Designing a minibinder against acylphosphatase

Our target is acylphosphatase: MKSCVHVIITGRVQGVWFRASTKQKAKQLKLDGWVRNNPDGNVEAVFEGDESLIKEMLKWCHSGPPLAKVTNVEVNYEEPSNGFDGFFIK

We start from this minibinder: SNEEDKALYIEDIEEGARFLMKAMKKLAKMSSESEEAEVVVGGQLISRKLVAAGKKLFRELMKELAEESQ

Folding the sequences together gives this model.
Amino acid sequence: MKSCVHVIITGRVQGVWFRASTKQKAKQLKLDGWVRNNPDGNVEAVFEGDESLIKEMLKWCHSGPPLAKVTNVEVNYEEPSNGFDGFFIK
Amino acid sequence: SNEEDKALYIEDIEEGARFLMKAMKKLAKMSSESEEAEVVVGGQLISRKLVAAGKKLFRELMKELAEESQ
Repeated sequence: MKSCVHVIITGRVQGVWFRASTKQKAKQLKLDGWVRNNPDGNVEAVFEGDESLIKEMLKWCHSGPPLAKVTNVEVNYEEPSNGFDGFFIK
Repeated sequence: SNEEDKALYIEDIEEGARFLMKAMKKLAKMSSESEEAEVVVGGQLISRKLVAAGKKLFRELMKELAEESQ
């Protein structure tokens, strides 16, 4: 079953390879979408793909890369767009 | 991958590398060689163990960057 999630990751999450690590993990899980650094210091991402693999991705987001300190992960499920072709940093 | 994606990927790698390098320089000045020896970088406690994990991740990210440069 295909799902899409919009995620806001809060904490010490910028400047610690979160974007690159998120892309690496998403590609391993065959998820499409994007990740970016927001001006407020949060990391924002969209993941689209198989629901079971999205759940694995979200589990990873609660820890992130080794140098990150994640304090919150806000998740909002959305309708799949089918408009993504790969996973990108933006 | 597009050029914008690659540029932002490189930017992310460089930012984290600068952070890690700062921690390594501070740890190099310490007399203790303990894996649990810690330094403060950017308001964070960074141990030798955490630096080792960071170095491993850095190598993985550089490998992926090299693969996408083709």

Every structure and binding effect here is a computed prediction rather than a measurement.

1. Our first round puts serine in place of Asp5, in the binder's first helix, and glutamate in place of Ala53, in its second. Asp5 meets the target's Lys23, Phe88 and Ile89, and Ala53 its Pro66. The variant's affinity is estimated to be higher than the starting design's, so it becomes our baseline. Ser5 gives up a salt bridge to Lys23 but still touches Phe88 and hydrogen-bonds to the Ile89 backbone, while Glu53 stays on Pro66. These contacts don't explain the gain.

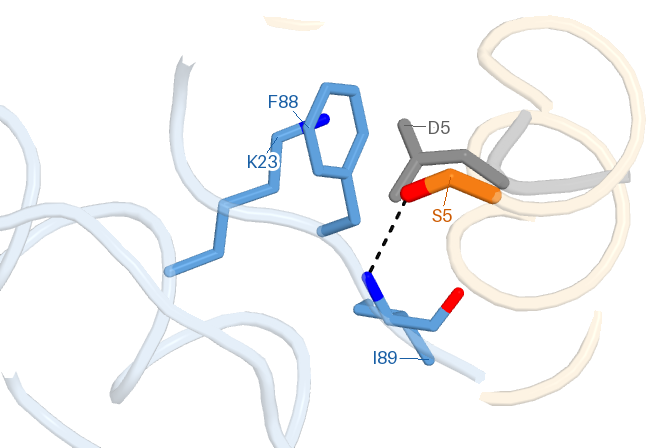
Serine in place of Asp5, with the old side chain gray, the new one orange, and target Lys23, Phe88 and Ile89 blue. Only one of the repeated predictions is pictured each time, with dashes for its possible hydrogen bonds; the text counts only contacts that most of the models share.

2. Next, leucine in place of that Ser5, and tyrosine in place of Ile13, whose backbone hydrogen-bonds to target Trp17. Compared with the baseline, this variant is predicted to bind far worse. Tyr13 keeps its bond and reaches target Ala20, but Leu5 leaves Phe88 and only grazes Ile89. Losing the hydrogen bond there may loosen the helix's attachment.

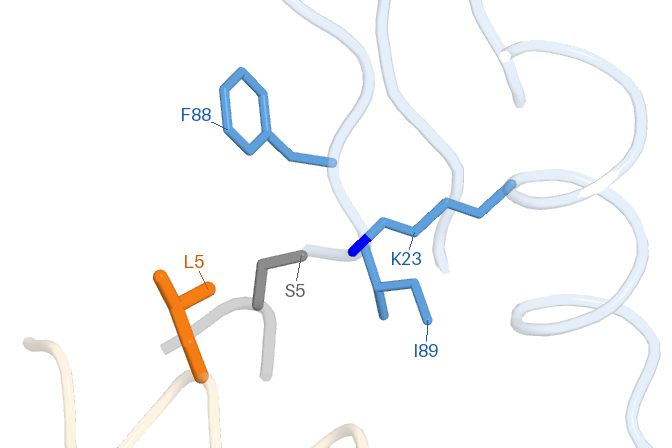
Leucine in place of Ser5, beside target Lys23, Phe88 and Ile89.

3. Now take valine in place of Tyr9, which rests against target Ala20, Lys23 and Ile89, and phenylalanine in place of Ala17, which skims target Trp17. The pair is a large loss for predicted binding. Val9 retains only Ile89, and Phe17 gains nothing from its bulk. Valine may be too short to span this patch.

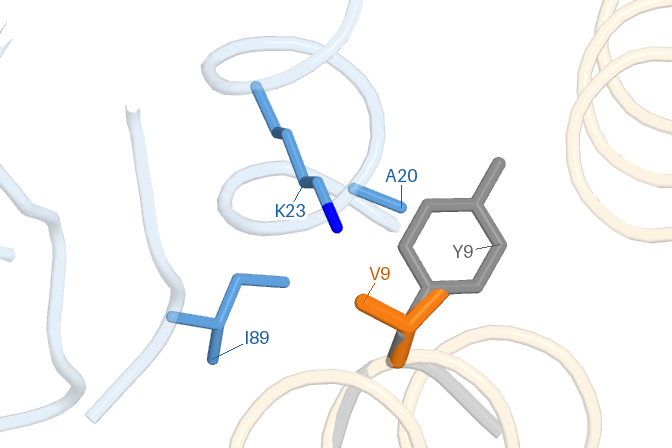
Valine in place of Tyr9, with target Ala20, Lys23 and Ile89.

4. Here we have tryptophan in place of Glu11, which brushes target Arg19, and threonine in place of Glu64, salt-bridged to target Lys27. The modelling suggests these changes leave affinity lower. Trp11 still hardly meets Arg19, and Thr64 hydrogen-bonds to target Gln24, perhaps a poor exchange for a charge pair.

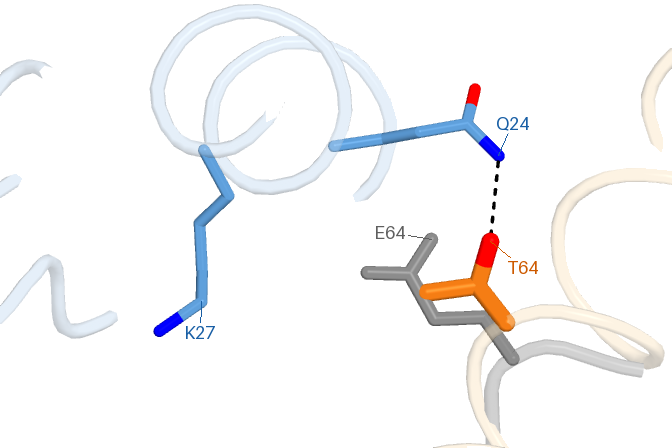
Threonine in place of Glu64, near target Gln24 and Lys27.

5. This round has isoleucine in place of Tyr9, on the target's Ala20 patch, and tyrosine in place of Asp12. Asp12 forms a salt bridge with target Arg19 and hydrogen-bonds to the target's Trp17 and its backbone at Arg19 and Ala20. Affinity is estimated to be far below the baseline's. No reliable bound arrangement emerges, so we have no new contacts to read. Plausibly, a bulky neutral ring cannot stand in for a compact carboxylate.

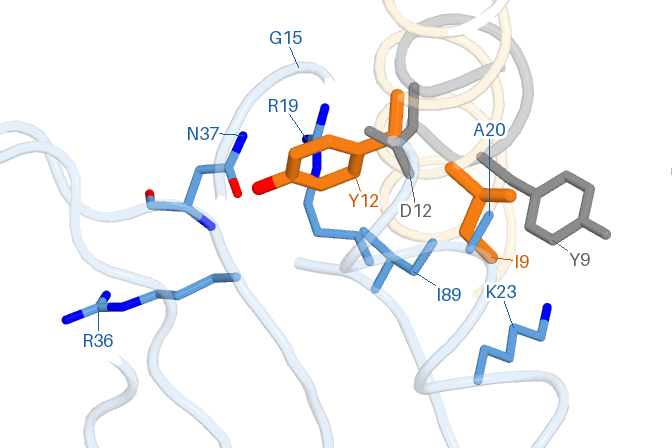
Tyrosine in place of Asp12 and isoleucine in place of Tyr9, laid onto the baseline's pose near target Arg19, Ala20, Lys23 and Ile89.

6. What about glutamate in place of Asp12, within that same network, and tyrosine in place of Glu11, at the edge of target Arg19? Next to the baseline, the variant is expected to bind far worse. Tyr11 finds no lasting partner, yet Glu12 keeps the network and adds a bond to the target's Phe18 backbone. The contacts offer little explanation, though the longer acid might fit only under strain.

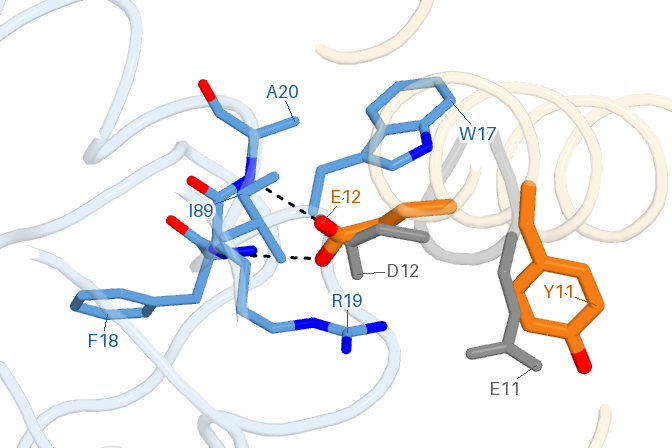
Glutamate in place of Asp12 and tyrosine in place of Glu11, with target Trp17, Phe18, Arg19 and Ala20.

7. We move to tyrosine in place of Ser5, on target Phe88 and Ile89, and glutamine in place of Leu57, which meets target Trp17 from the second helix. Together they are a heavy loss for computed binding. Gln57 adds target Pro66 and a hydrogen bond to Ser21, but Tyr5 drops the Ile89 bond, and binder Asp12 loses part of its network. Both the missing bonds and a polar amide against Trp17 could contribute.

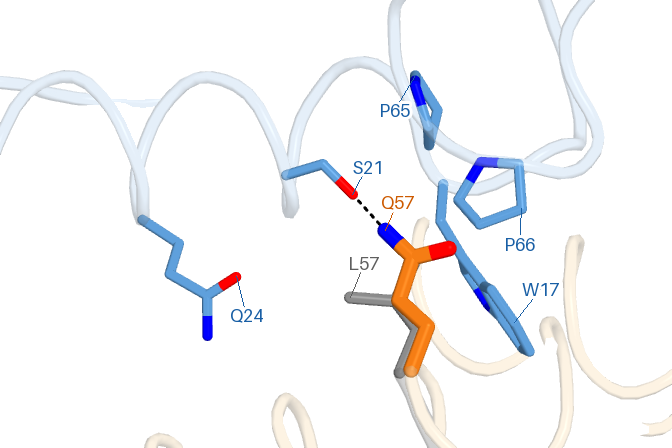
Glutamine in place of Leu57, among target Trp17, Ser21 and Pro66.

8. Consider threonine in place of Glu15, which lies against target Gly15, and valine in place of Leu61, which covers target Trp17 and Ala20. It would seem these leave predicted affinity much lower. The binder cannot be placed with confidence, so any reason is tentative. Both new residues branch close to the backbone, which helices tend to dislike.

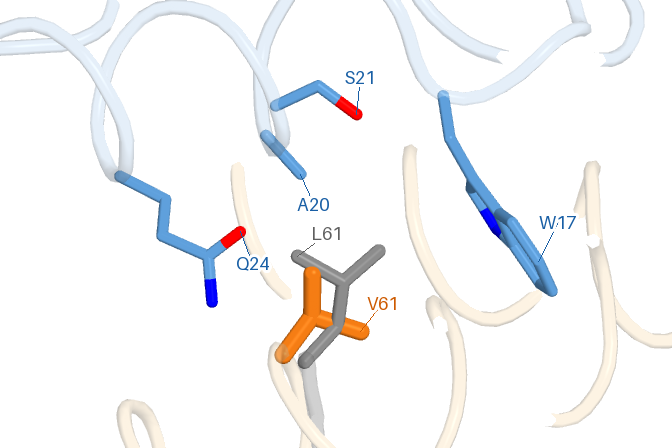
Valine in place of Leu61, with target Trp17, Ala20, Ser21 and Gln24.

9. Now, asparagine in place of Glu15, on target Gly15, and phenylalanine in place of Leu50, a second-helix contact for target Pro66 and Leu67. Estimated affinity is far lower than the baseline's. Asn15 holds no steady contact, Phe50 merely brushes target Arg12 and Leu67, and binder Gln44 loses its bond to the Leu67 backbone. The ring may fit this loop poorly.

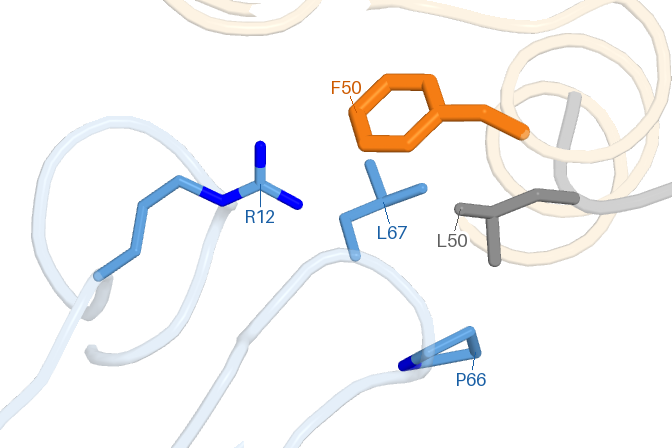
Phenylalanine in place of Leu50, beside target Arg12, Pro66 and Leu67.

10. Then comes lysine in place of Glu15 and phenylalanine in place of Leu57, which touch target Gly15 and Trp17 respectively. Against the baseline, the variant is modelled to bind far worse. Phe57 spreads onto target Ser21, Pro65 and Pro66, while binder Glu53 leaves Pro66. Lys15 brings positive charge close to target Arg19, so repulsion and crowding are both candidates.

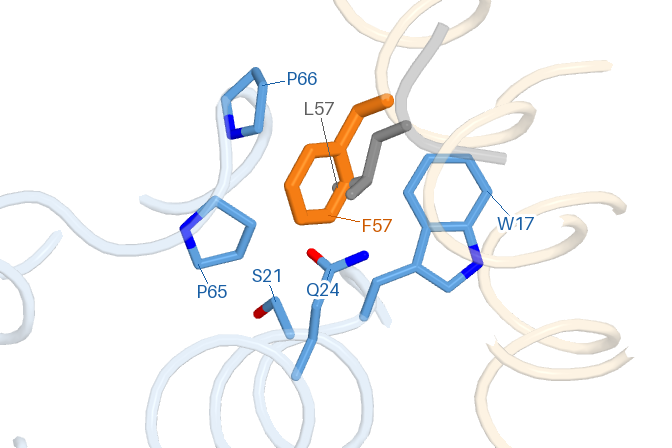
Phenylalanine in place of Leu57, with target Trp17, Ser21, Pro65 and Pro66.

11. Take leucine in place of Tyr9, on target Ala20, Lys23 and Ile89, and glutamine in place of Leu50, on target Pro66 and Leu67. This pair is a gain for predicted binding, and both changes enter the baseline. Leu9 still spans Ala20 and Ile89, as valine does not, and Gln50 hydrogen-bonds to the Pro66 backbone. Binder Leu20 also reaches Leu67. Either change could be responsible, and the gain comes despite binder Asp12 losing its bond to the target's Arg19 backbone.

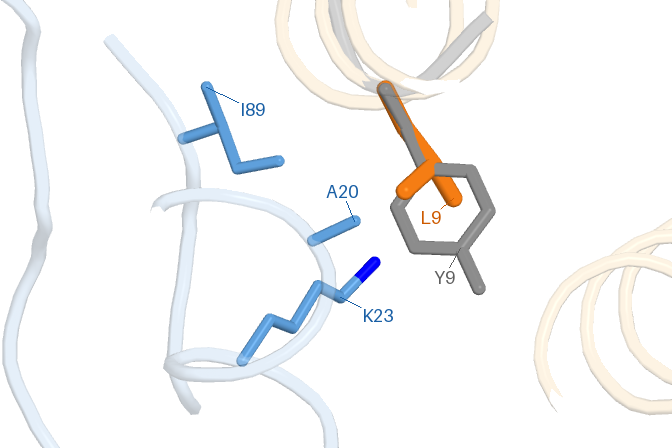
Leucine in place of Tyr9, near target Ala20, Lys23 and Ile89.

12. From here we have alanine in place of Ile13 and phenylalanine in place of Leu57, both partners of target Trp17. The calculations suggest this leaves affinity far lower. Ala13 keeps its backbone bond and Phe57 adds target Ser21 and Pro66, but binder Asp12, Ile46 and Glu60 each lose a contact. The larger ring may be nudging the binder out of position.

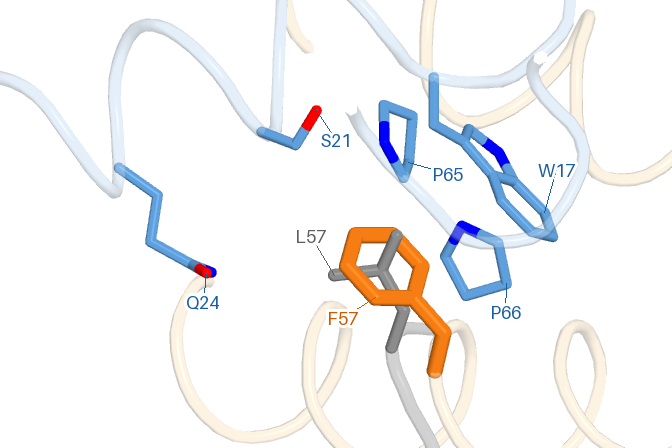
Phenylalanine in place of Leu57, among target Trp17, Ser21, Gln24 and Pro66.

13. Next is phenylalanine in place of Glu15, on target Gly15, with histidine in place of Leu61, on target Trp17 and Ala20. Affinity is estimated to fall far below the baseline's. Those contacts survive, and His61 even hydrogen-bonds to target Ser21, although binder Leu20 leaves target Leu67. The cause is unclear, but partly burying a polar ring may cost more than its bond repays.

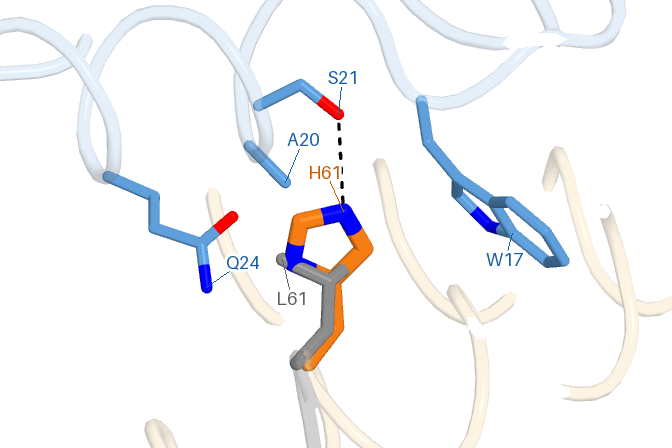
Histidine in place of Leu61, beside target Trp17, Ala20 and Ser21.

14. This round brings methionine in place of Ile46, a strand residue touching target Leu67, and histidine in place of Glu60, hydrogen-bonded to target Gln24. Relative to the baseline, the variant is predicted to bind much worse. Both new residues keep the old interactions, so the contacts leave this result unexplained.

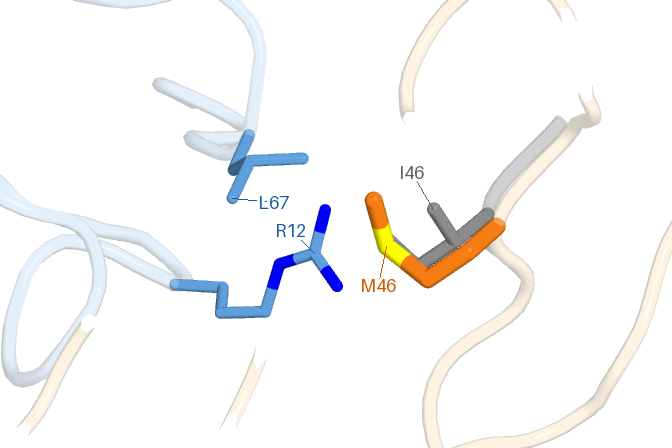
Methionine in place of Ile46, with target Arg12 and Leu67.

15. Now, lysine in place of Asn2, which grazes target Phe88, and asparagine in place of Leu57, on target Trp17. These changes are a loss for computed binding. Lys2 settles against Phe88 and Asn57 adds target Pro66. Binder Glu60 and Glu64 lose their hydrogen bonds to target Gln24, with Glu64 pairing with target Lys27 instead. Again, an amide may suit Trp17 less well than leucine does.

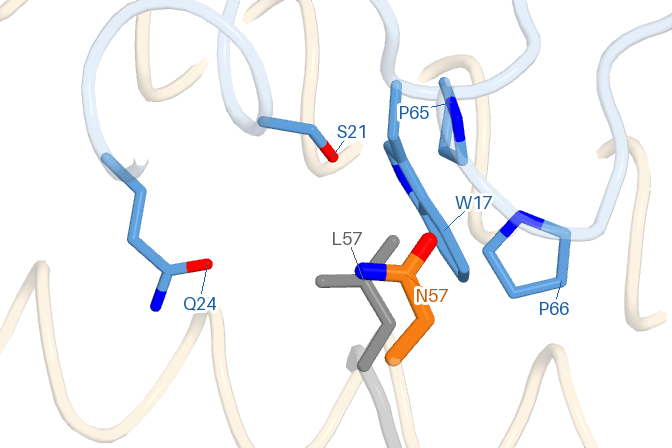
Asparagine in place of Leu57, near target Trp17, Gln24 and Pro66.

16. Here is methionine in place of both Phe19 and Gly54. Phe19 covers target Arg12, Val16 and Leu67, while Gly54 scarcely reaches target Trp17 and Pro66. It would seem the pair leaves predicted affinity lower. Met54 now presses on Trp17, Pro66 and Leu67, but Met19 keeps only Leu67, and binder Glu15 and Leu20 lose their contacts. The second helix may be gaining at the first's expense.

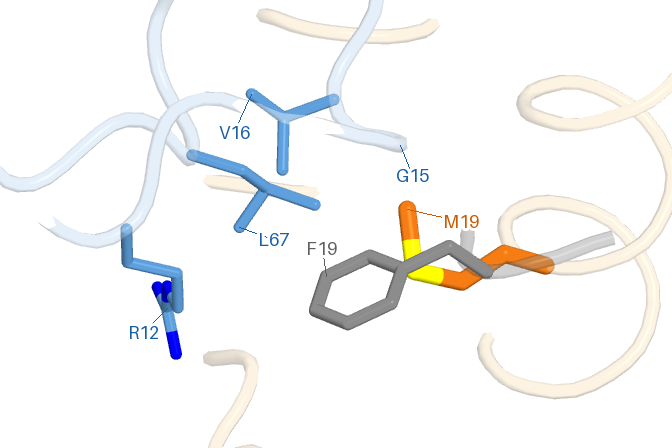
Methionine in place of Phe19, with target Arg12, Gly15, Val16 and Leu67.

17. Consider isoleucine in place of Leu20, against target Trp17 and Leu67, and glutamate in place of Gln50, bonded to the target's Pro66 backbone. Estimated affinity is far lower than the baseline's. Ile20 keeps both partners, but Glu50 loses the bond and only skims target Leu67 and Lys69. A likely reason is that glutamine can donate a hydrogen bond to proline's carbonyl, and charged glutamate cannot.

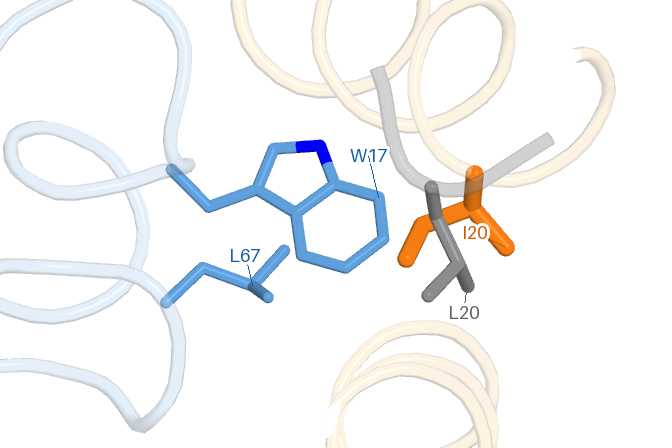
Isoleucine in place of Leu20, beside target Trp17 and Leu67.

18. We turn to tyrosine in place of Phe19, on target Arg12, Val16 and Leu67, and serine in place of Phe58, on target Trp17. Next to the baseline, this variant is predicted to bind about equally well, and the baseline stays. Both residues keep their partners. Unless the effects cancel, position 19 appears to accept a hydroxyl and position 58 a smaller side chain.

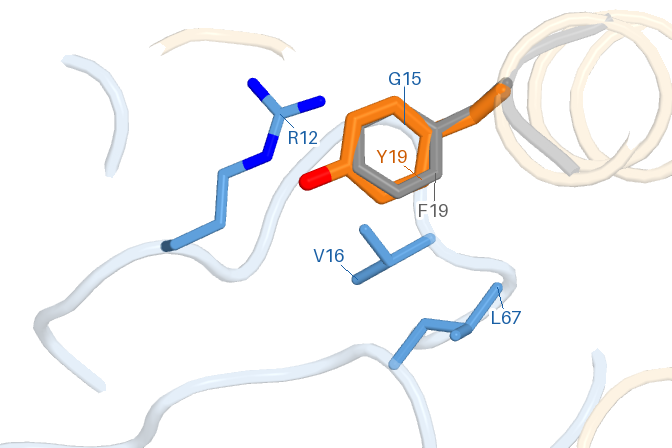
Tyrosine in place of Phe19, among target Arg12, Gly15, Val16 and Leu67.

Our best design comes from round 11. It carries Ser5, Leu9, Gln50 and Glu53, has a confidently modelled interface, and is predicted to bind far better than the starting design.

Here is its sequence: SNEESKALLIEDIEEGARFLMKAMKKLAKMSSESEEAEVVVGGQLISRKQVAEGKKLFRELMKELAEESQ

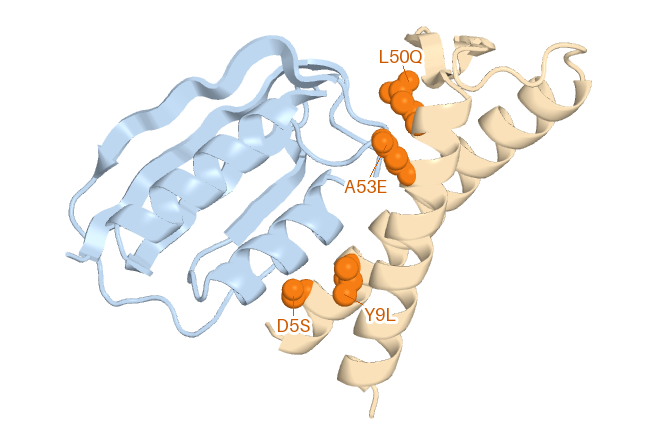
The whole final complex, with the target pale blue, the binder pale orange, and side chains that differ from the start as orange spheres.

So what does this target want? Changes always come in pairs here, so each preference is an inference. On the binder's first helix, the predictions favor a small hydrogen-bonding residue at 5 for the target's Ile89 backbone, leucine at 9 across its Ala20 and Ile89, aspartate at 12 against its Arg19, and an aromatic ring at 19 over its Arg12, Val16 and Leu67. They favor leucines at 20, 57 and 61 around target Trp17, and glutamine at 50 as a donor to target Pro66. The best design also keeps Ile46 on target Leu67, Glu15 on target Gly15, and glutamates at 60, 64 and 68 facing target Lys23, Gln24 and Lys27.

The predictions argue against bulk at binder position 5, valine or isoleucine at 9, replacing Asp12, positive charge near target Arg19, a ring or an acid at 50, and polar or aromatic replacements at 57 and 61. Extra contacts alone are no promise of better predicted binding.